Target, aminoacyl-tRNA hydrolase (possibly a single domain of it): MNDKLKVLVRLDLDCGQAEVAAQGHVTAKSLQALYVVVKRANHLKEGLHLVLDVSHAHVEPAAMEQLQACSESHHLPASIDPLQSECNISVLAPAPRVTAHKGTETATRRRNRAMSLAA

Starting binder, a nanobody (VHH) of 122 residues: QVQLQESGGGLVQPGGSLRLSCAASGFTLRGSYMSWVRQAPGEGREWVSSISWSFGSTYYADSVKGRFTIARDNVKNTLYLLMDSLKSDDTAVYYCAKHRPGGNLYTDFDYWGQGTQVTVSS

This is the structural model for those sequences.
Amino acid sequence: MNDKLKVLVRLDLDCGQAEVAAQGHVTAKSLQALYVVVKRANHLKEGLHLVLDVSHAHVEPAAMEQLQACSESHHLPASIDPLQSECNISVLAPAPRVTAHKGTETATRRRNRAMSLAA
Amino acid sequence: QVQLQESGGGLVQPGGSLRLSCAASGFTLRGSYMSWVRQAPGEGREWVSSISWSFGSTYYADSVKGRFTIARDNVKNTLYLLMDSLKSDDTAVYYCAKHRPGGNLYTDFDYWGQGTQVTVSS
């Protein structure tokens, strides 16, 4: 089924960049596999800048909170990366929506306000 | 030093088309995560579209999906926004912006252009 987590990794080591694109369901469980992929990519070069593209995935709210926390701290969870290597992740979330009710990533969360640029 | 200069704006009828350009200097577009952002009169800035690093993955706000196309020319170091099926709601100043690595891709911009005015008159 196409509901499983699918991950595509693209690397440009000359520019020091990686893109990790996910499709399917990002749950608390499947997120652990995504973290492993990100960790492996991050080890290919020091100072790598990663885009974690979950914009076409269904991401549970708790999983999105963890991903955003990793982006802010520049580290993966200690259970995944005990060495706590720096990991410069930028997260591309699903597009914002006016309102959402239950169980879906919502455009009305606090992070949706951050998508409105201050003048 | 980084500079971004937008052009191609203008007055257009509803349903019309425009192509915006953003000439970049001081860095290479191939290695940059770039966005178009617009600001309507009296409103905050609204993210429109992005194109990733050297991979060229493209992203669009729901309000423009299917009508706008972001593209770049790495030889000319120029970013484009091809706008079709324009509506009055698209009236805004359009900015080209460069993202800061490791930040929020919808909000964390290092550099901005001066903007180009797009007016869709009914």

The site lay mainly across the target's β-strands. It combined charged and polar side chains (Arg10, Asp12, Gln17, Glu19, Asp53) with hydrophobic ones (Val51, Leu92), and included the strand from Asn88 to Leu92, the proline-containing loop after it, and nearby Ser71 and His74. The starting binder could not be placed reliably on the target.

All structures and binding effects described here were computed, and none was measured. Residues are numbered sequentially along each chain, not by an antibody scheme. Each variant was made from, and compared with, the best design so far, called the template.

## Variant 1: p.Arg100Ala

With p.Arg100Ala in CDR3, the binder's affinity was predicted to hold steady. A long, positively charged side chain became a methyl group, but neither design had a dependable binding mode from which to read contacts. The starting design remained the template.

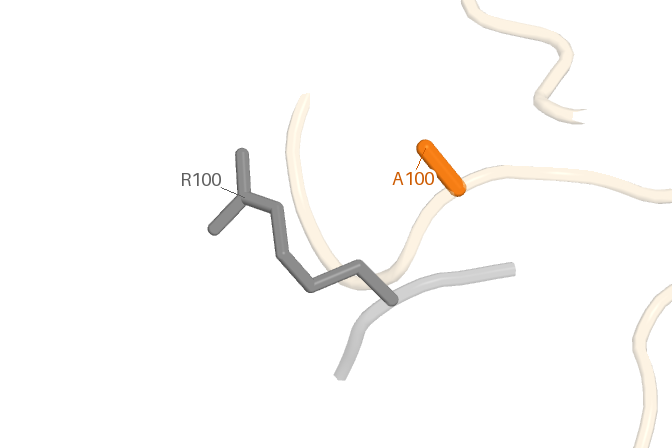
Close-up of p.Arg100Ala, old side chain gray and new one orange, with no target residue (blue in other close-ups) near enough to be drawn. Here and below, any dashes link polar atoms that lie close in one sampled model; some don't hold up in repeat predictions, and the text doesn't count them.

## Variant 2: p.Ser54Ile

The computed effect of p.Ser54Ile on binding was negative. This CDR2 substitution exchanged a small hydroxyl-bearing side chain for a branched hydrocarbon. With both placements uncertain, no particular contact could account for the decline, and the substitution was dropped.

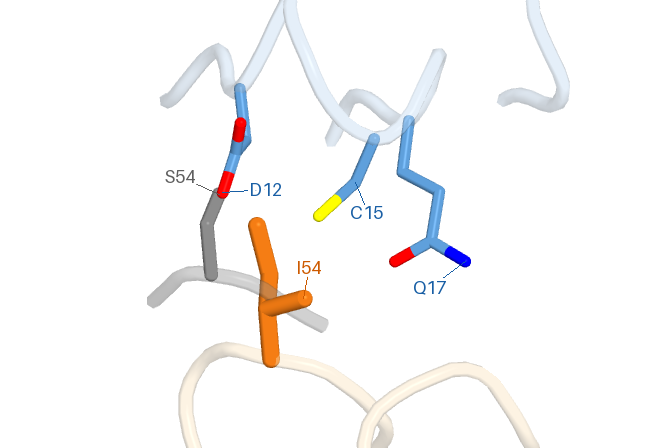
The p.Ser54Ile substitution with target Asp12, Cys15 and Gln17.

## Variant 3: p.Arg30Ser

The p.Arg30Ser variant, modelled with the target, was seemingly a weaker binder. CDR1 lost both reach and a positive charge, though the models were too uncertain to show which mattered. The template kept Arg30.

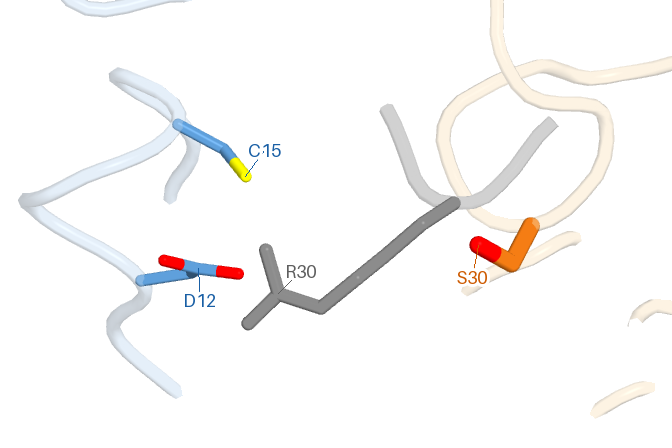
The p.Arg30Ser substitution beside target Asp12 and Cys15.

## Variant 4: p.Tyr33Leu

When the binder carried p.Tyr33Leu in CDR1, its expected affinity stayed about the same. The leucine, which lacks tyrosine's ring and hydroxyl, only grazed target Leu92. The template offered no trustworthy contacts for comparison, and Tyr33 stayed.

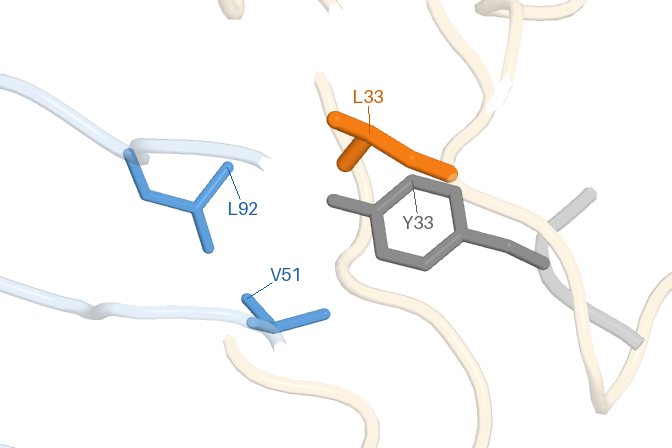
The p.Tyr33Leu substitution with target Val51 and Leu92.

## Variant 5: p.Gly102His

The predicted effect of p.Gly102His, in CDR3, was positive. The binder now had a defined placement, in which His102 hydrogen-bonded to the backbone of target Ser71 and Ile89 and to the side chains of Ser71, His74 and Asn88. An imidazole can both donate and accept hydrogen bonds, so it plausibly helped anchor this version of the loop among those polar groups. The variant became the template.

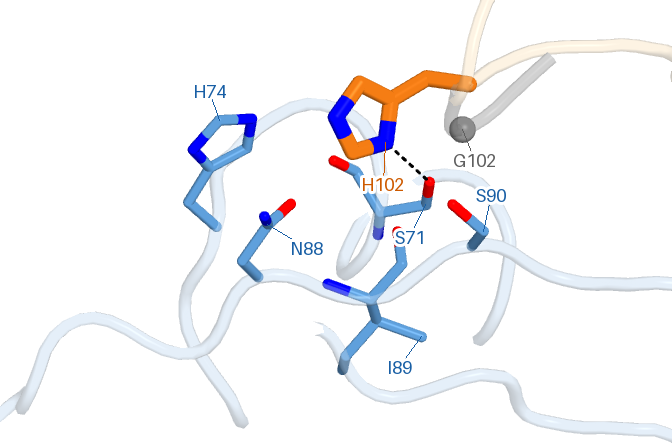
The p.Gly102His substitution, with the old binder laid onto the new pose, among target Ser71, His74, Asn88, Ile89 and Ser90.

## Variant 6: p.Tyr33Arg/p.Gly103Lys/p.Leu105Phe

Modelled in complex, the p.Tyr33Arg/p.Gly103Lys/p.Leu105Phe variant appeared to bind more weakly. In the template, Tyr33 of CDR1 and Leu105 of CDR3 both rested against target Leu92, while Gly103 had no lasting contact. The variant no longer docked convincingly. A charged arginine may have suited the hydrophobic Leu92 poorly, but the three effects could not be separated, and the set was discarded.

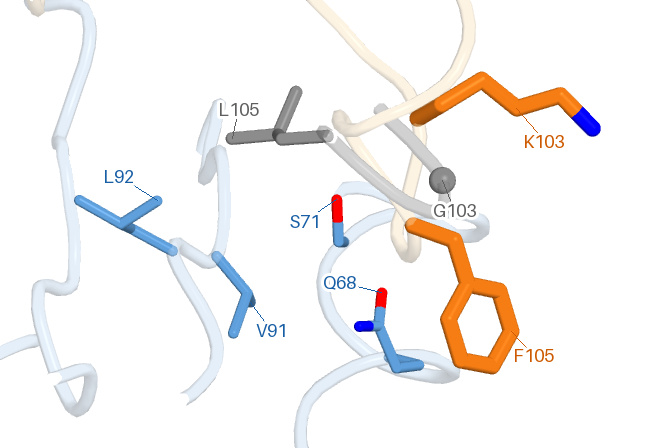
The p.Gly103Lys/p.Leu105Phe substitutions, laid onto the template's pose, with target Gln68, Ser71, Val91 and Leu92.

## Variant 7: p.Ser57Gly/p.Leu105Pro/p.Tyr106Asn

With p.Ser57Gly/p.Leu105Pro/p.Tyr106Asn, predicted affinity fell sharply. In the template's CDR3, Tyr106 lay along target Pro94, Ala95 and Pro96 and hydrogen-bonded to the backbone of Ala93 and Ala95. Binder Leu105 met target Leu92, and Ser57 in CDR2 brushed target Arg10 and Glu19.

The variant had no reliable placement. Aromatic rings sit well against prolines, and asparagine offers neither that surface nor that reach. The new proline and glycine could also have altered the loops' shapes. Any of these might have contributed, and none was kept.

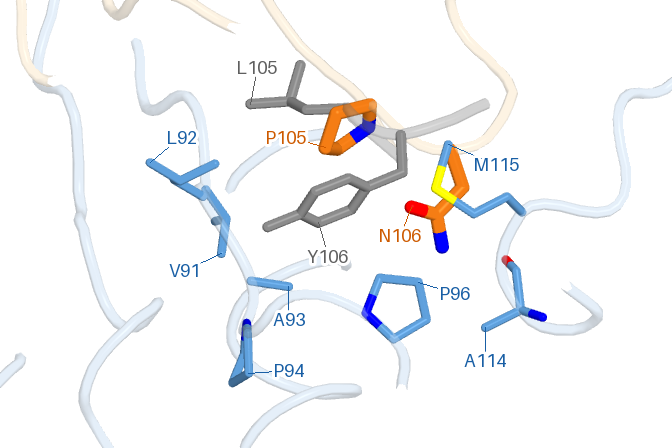
The p.Leu105Pro/p.Tyr106Asn substitutions, laid onto the template's pose, with target residues including Leu92, Ala93, Pro94 and Pro96.

## Variant 8: p.Ser54Ile

On the His102 template, the computed effect of p.Ser54Ile was strongly negative. Ser54 had nestled against target Asp12 and Cys15, hydrogen-bonding to Asp12 and Gln17, with its backbone also bonded to Gln17. With isoleucine, the binding mode became uncertain. The likely cost was the hydroxyl, since a hydrocarbon side chain cannot satisfy these polar partners. Ser54 was retained.

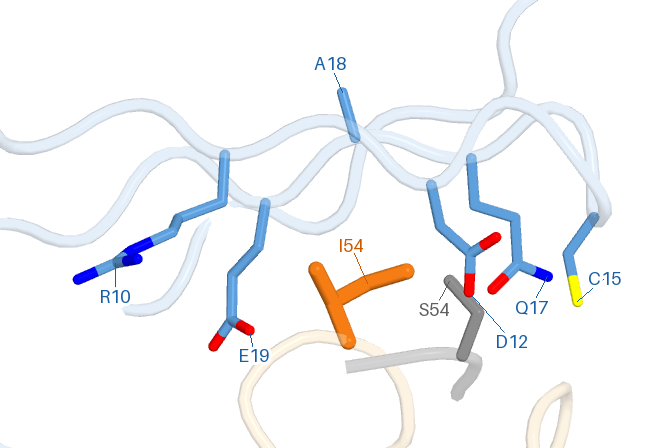
The p.Ser54Ile substitution with target Arg10, Asp12, Cys15, Gln17, Ala18 and Glu19.

## Variant 9: p.Arg100Ala/p.His102Thr/p.Leu105Phe

The p.Arg100Ala/p.His102Thr/p.Leu105Phe variant, altered only in CDR3, was seemingly a stronger binder when modelled. Position 100 had no persistent contact before or after. Thr102 leaned against target His74 and Asn88 in place of histidine's hydrogen bonds, and Phe105 kept the contact with target Leu92 using a larger hydrophobic side chain.

The binder also shifted. Its Tyr33 and Ser57 gained hydrogen bonds to target Glu19, Tyr33 moved from target Leu92 to Val51, and its Trp53 left target Gln17 and His49. The gain may have come through this rearrangement, but no single substitution could be credited. All three entered the template.

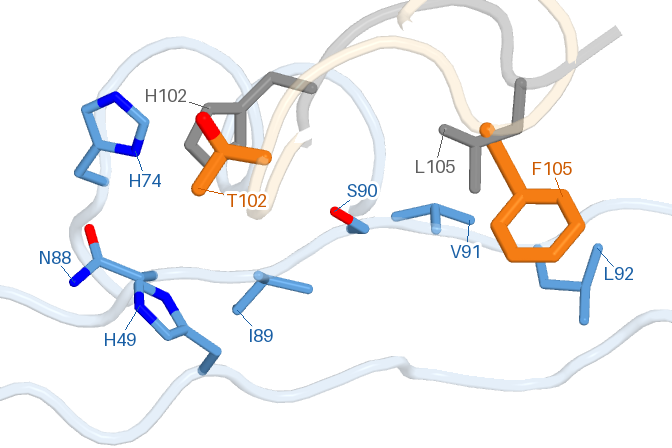
The p.His102Thr/p.Leu105Phe substitutions with target His49, His74 and Asn88 through Leu92.

## Variant 10: p.Ser54Ile/p.His99Thr/p.Thr102His

For a binder carrying p.Ser54Ile/p.His99Thr/p.Thr102His, affinity was expected to fall. In a shifted complex, Ile54 fitted against target Asp12 and Cys15 but lacked serine's hydrogen bond to Asp12. His102 only skimmed target His49 and Asn88, without regaining its earlier bonds, and CDR3 position 99 had no stable contact in either form. The changes at 54 and 102 were both plausible causes. The template was unchanged.

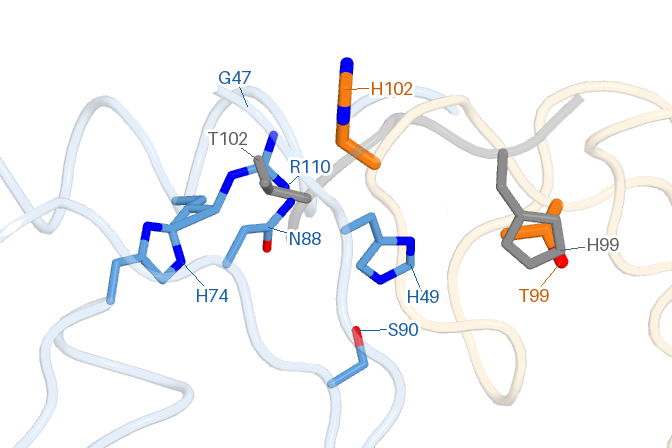
The p.His99Thr/p.Thr102His substitutions with target residues including His49, His74, Asn88 and Ser90.

## Variant 11: p.Ser54Ile

The predicted effect of p.Ser54Ile alone on the Thr102 template was strongly negative. Serine had been in close, hydrogen-bonded contact with target Asp12, whereas the variant could not be positioned with confidence. Isoleucine had now been unfavorable on three templates, suggesting a local preference for a small hydrogen-bond donor. Ser54 stayed.

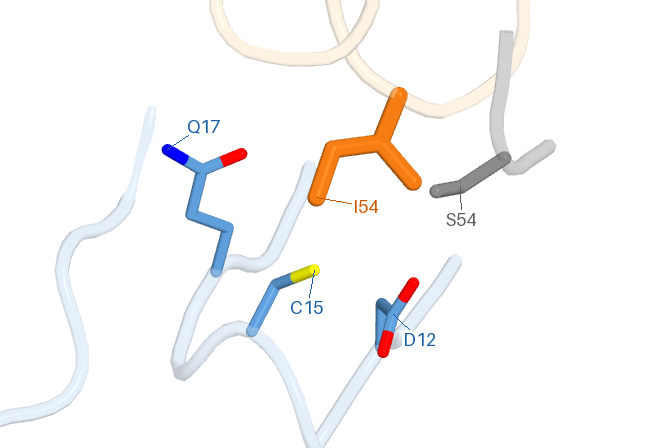
The p.Ser54Ile substitution next to target Asp12, Cys15 and Gln17.

## Variant 12: p.Gly31Phe

The p.Gly31Phe variant, modelled with the target, looked like a far weaker binder. Gly31 in CDR1 had made only glancing contact with target Cys15 and Gln17, and the variant lost its defined placement. There may have been no room for a ring, or the loop may have needed glycine's backbone freedom; the contacts did not settle this. Gly31 was kept.

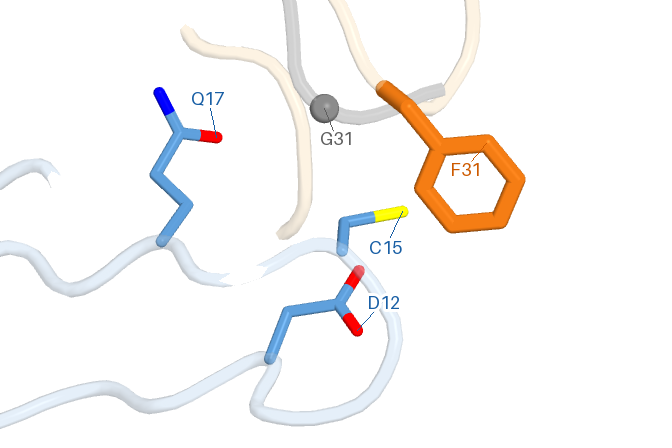
The p.Gly31Phe substitution, laid onto the template's pose, with target Asp12, Cys15 and Gln17.

## Variant 13: p.Thr102Gly

With p.Thr102Gly, computed affinity held roughly steady. Threonine's contacts with target His74 and Asn88 gave way to a hydrogen bond from the glycine backbone to target Ser90. As the binder moved, its Pro101 met target Asn88, its Gly103 bonded backbone to backbone with target Ser71, and its Ser54 bonded to target Gln17. These gains may have offset the loss, so a side chain at 102 seemed dispensable in this background. The template retained Thr102.

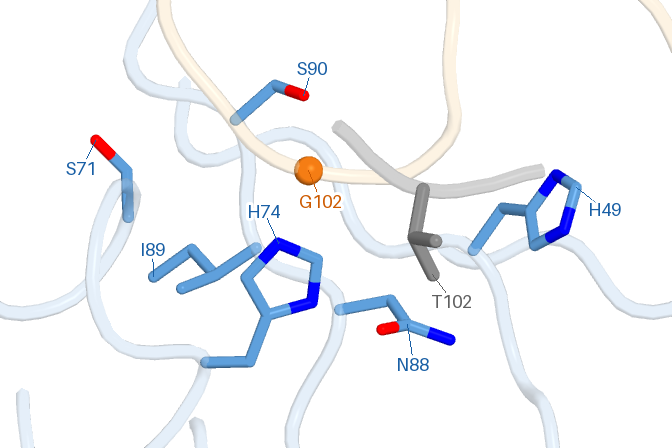
The p.Thr102Gly substitution with target His49, Ser71, His74 and Asn88 through Ser90.

## Variant 14: p.Trp53Phe

The modelled effect of p.Trp53Phe, in CDR2, was strongly positive. Neither ring kept a contact with the target, so the benefit appeared indirect. The binder repositioned, bringing its Thr102 against target Ile89 and letting its Gly103 form backbone-to-backbone hydrogen bonds with target Ile89 and Val91. The smaller ring may have allowed CDR3 to settle along that strand, although the contacts did not show how. This variant became the template.

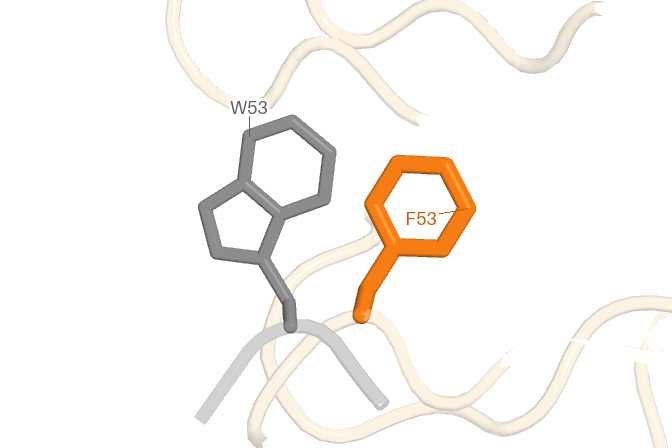
The p.Trp53Phe substitution, with no target residue close enough to be drawn.

## Variant 15: p.Ser57Asp

The p.Ser57Asp variant, modelled in complex, was seemingly no different as a binder. Ser57 had hydrogen-bonded to both Arg10 and Glu19 of the target. Aspartate formed a salt bridge with Arg10 but brought its negative charge close to Glu19. The binder shifted, losing the bonds from its Tyr33 to target Glu19 and from its Gly103 backbone to target Ser90. Gains and losses probably cancelled, and Ser57 was retained.

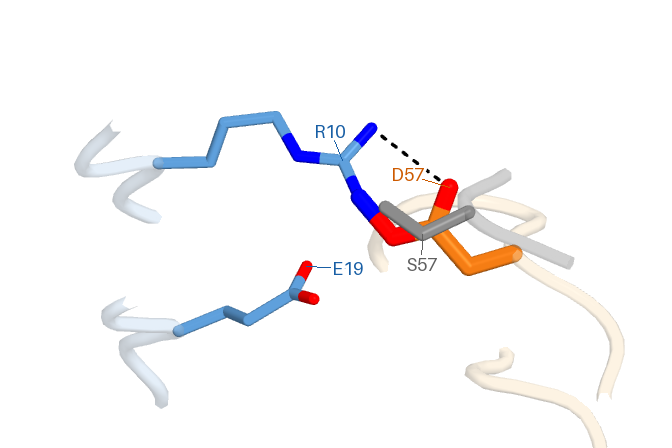
The p.Ser57Asp substitution with target Arg10 and Glu19.

## The final design and what the target favored

The best design was variant 14, carrying p.Trp53Phe/p.Arg100Ala/p.Gly102Thr/p.Leu105Phe relative to the start. It was predicted to bind far better than the starting binder, with moderate confidence in the modelled interface.

Final sequence: QVQLQESGGGLVQPGGSLRLSCAASGFTLRGSYMSWVRQAPGEGREWVSSISFSFGSTYYADSVKGRFTIARDNVKNTLYLLMDSLKSDDTAVYYCAKHAPTGNFYTDFDYWGQGTQVTVSS

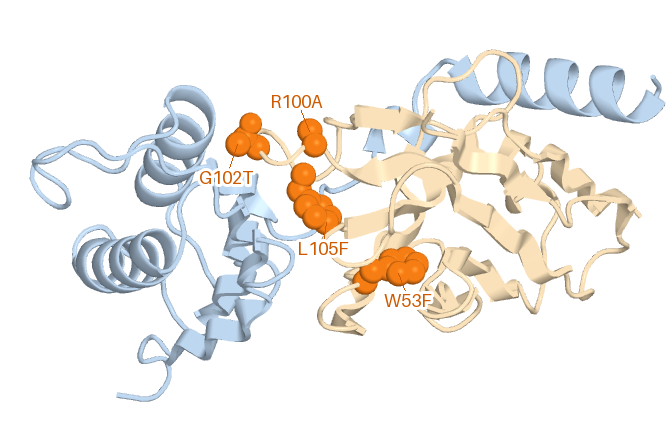
The whole final complex, target pale blue and binder pale orange, with side chains that differ from the start as orange spheres.

Against the target's charged patch, the predictions favored small hydroxyl-bearing residues in CDR2: Ser54 for target Asp12, and Ser57 for the oppositely charged Arg10 and Glu19. Aromatic residues accompanied them. Binder Phe55 covered target Arg10 to Asp12 and Gln17 to Glu19, while binder Tyr33 and Tyr59 bonded to Glu19 and met Val51 and Leu92, respectively. Salt bridges joined binder Arg30 to target Asp12 and framework Glu43 to target Arg113. Phe55, Tyr59 and Glu43 were never varied, so their roles rested on the model alone.

In CDR3, the predictions favored a loop that could pair with the target's strand through the Gly103 backbone, a hydrophobic residue at 105 for target Val51 and Leu92, and a tyrosine at 106 for target Ala93 to Pro96, though these positions were only changed in combinations. The preference at 102 depended on the rest of the binder, and phenylalanine was favored over tryptophan at 53 despite making no steady contact.

The predictions argued against bulky hydrophobic replacements for Ser54 or Gly31 and against shortening Arg30 to serine. A negative charge at 57 brought no predicted gain, probably because it faced an acid as well as a base.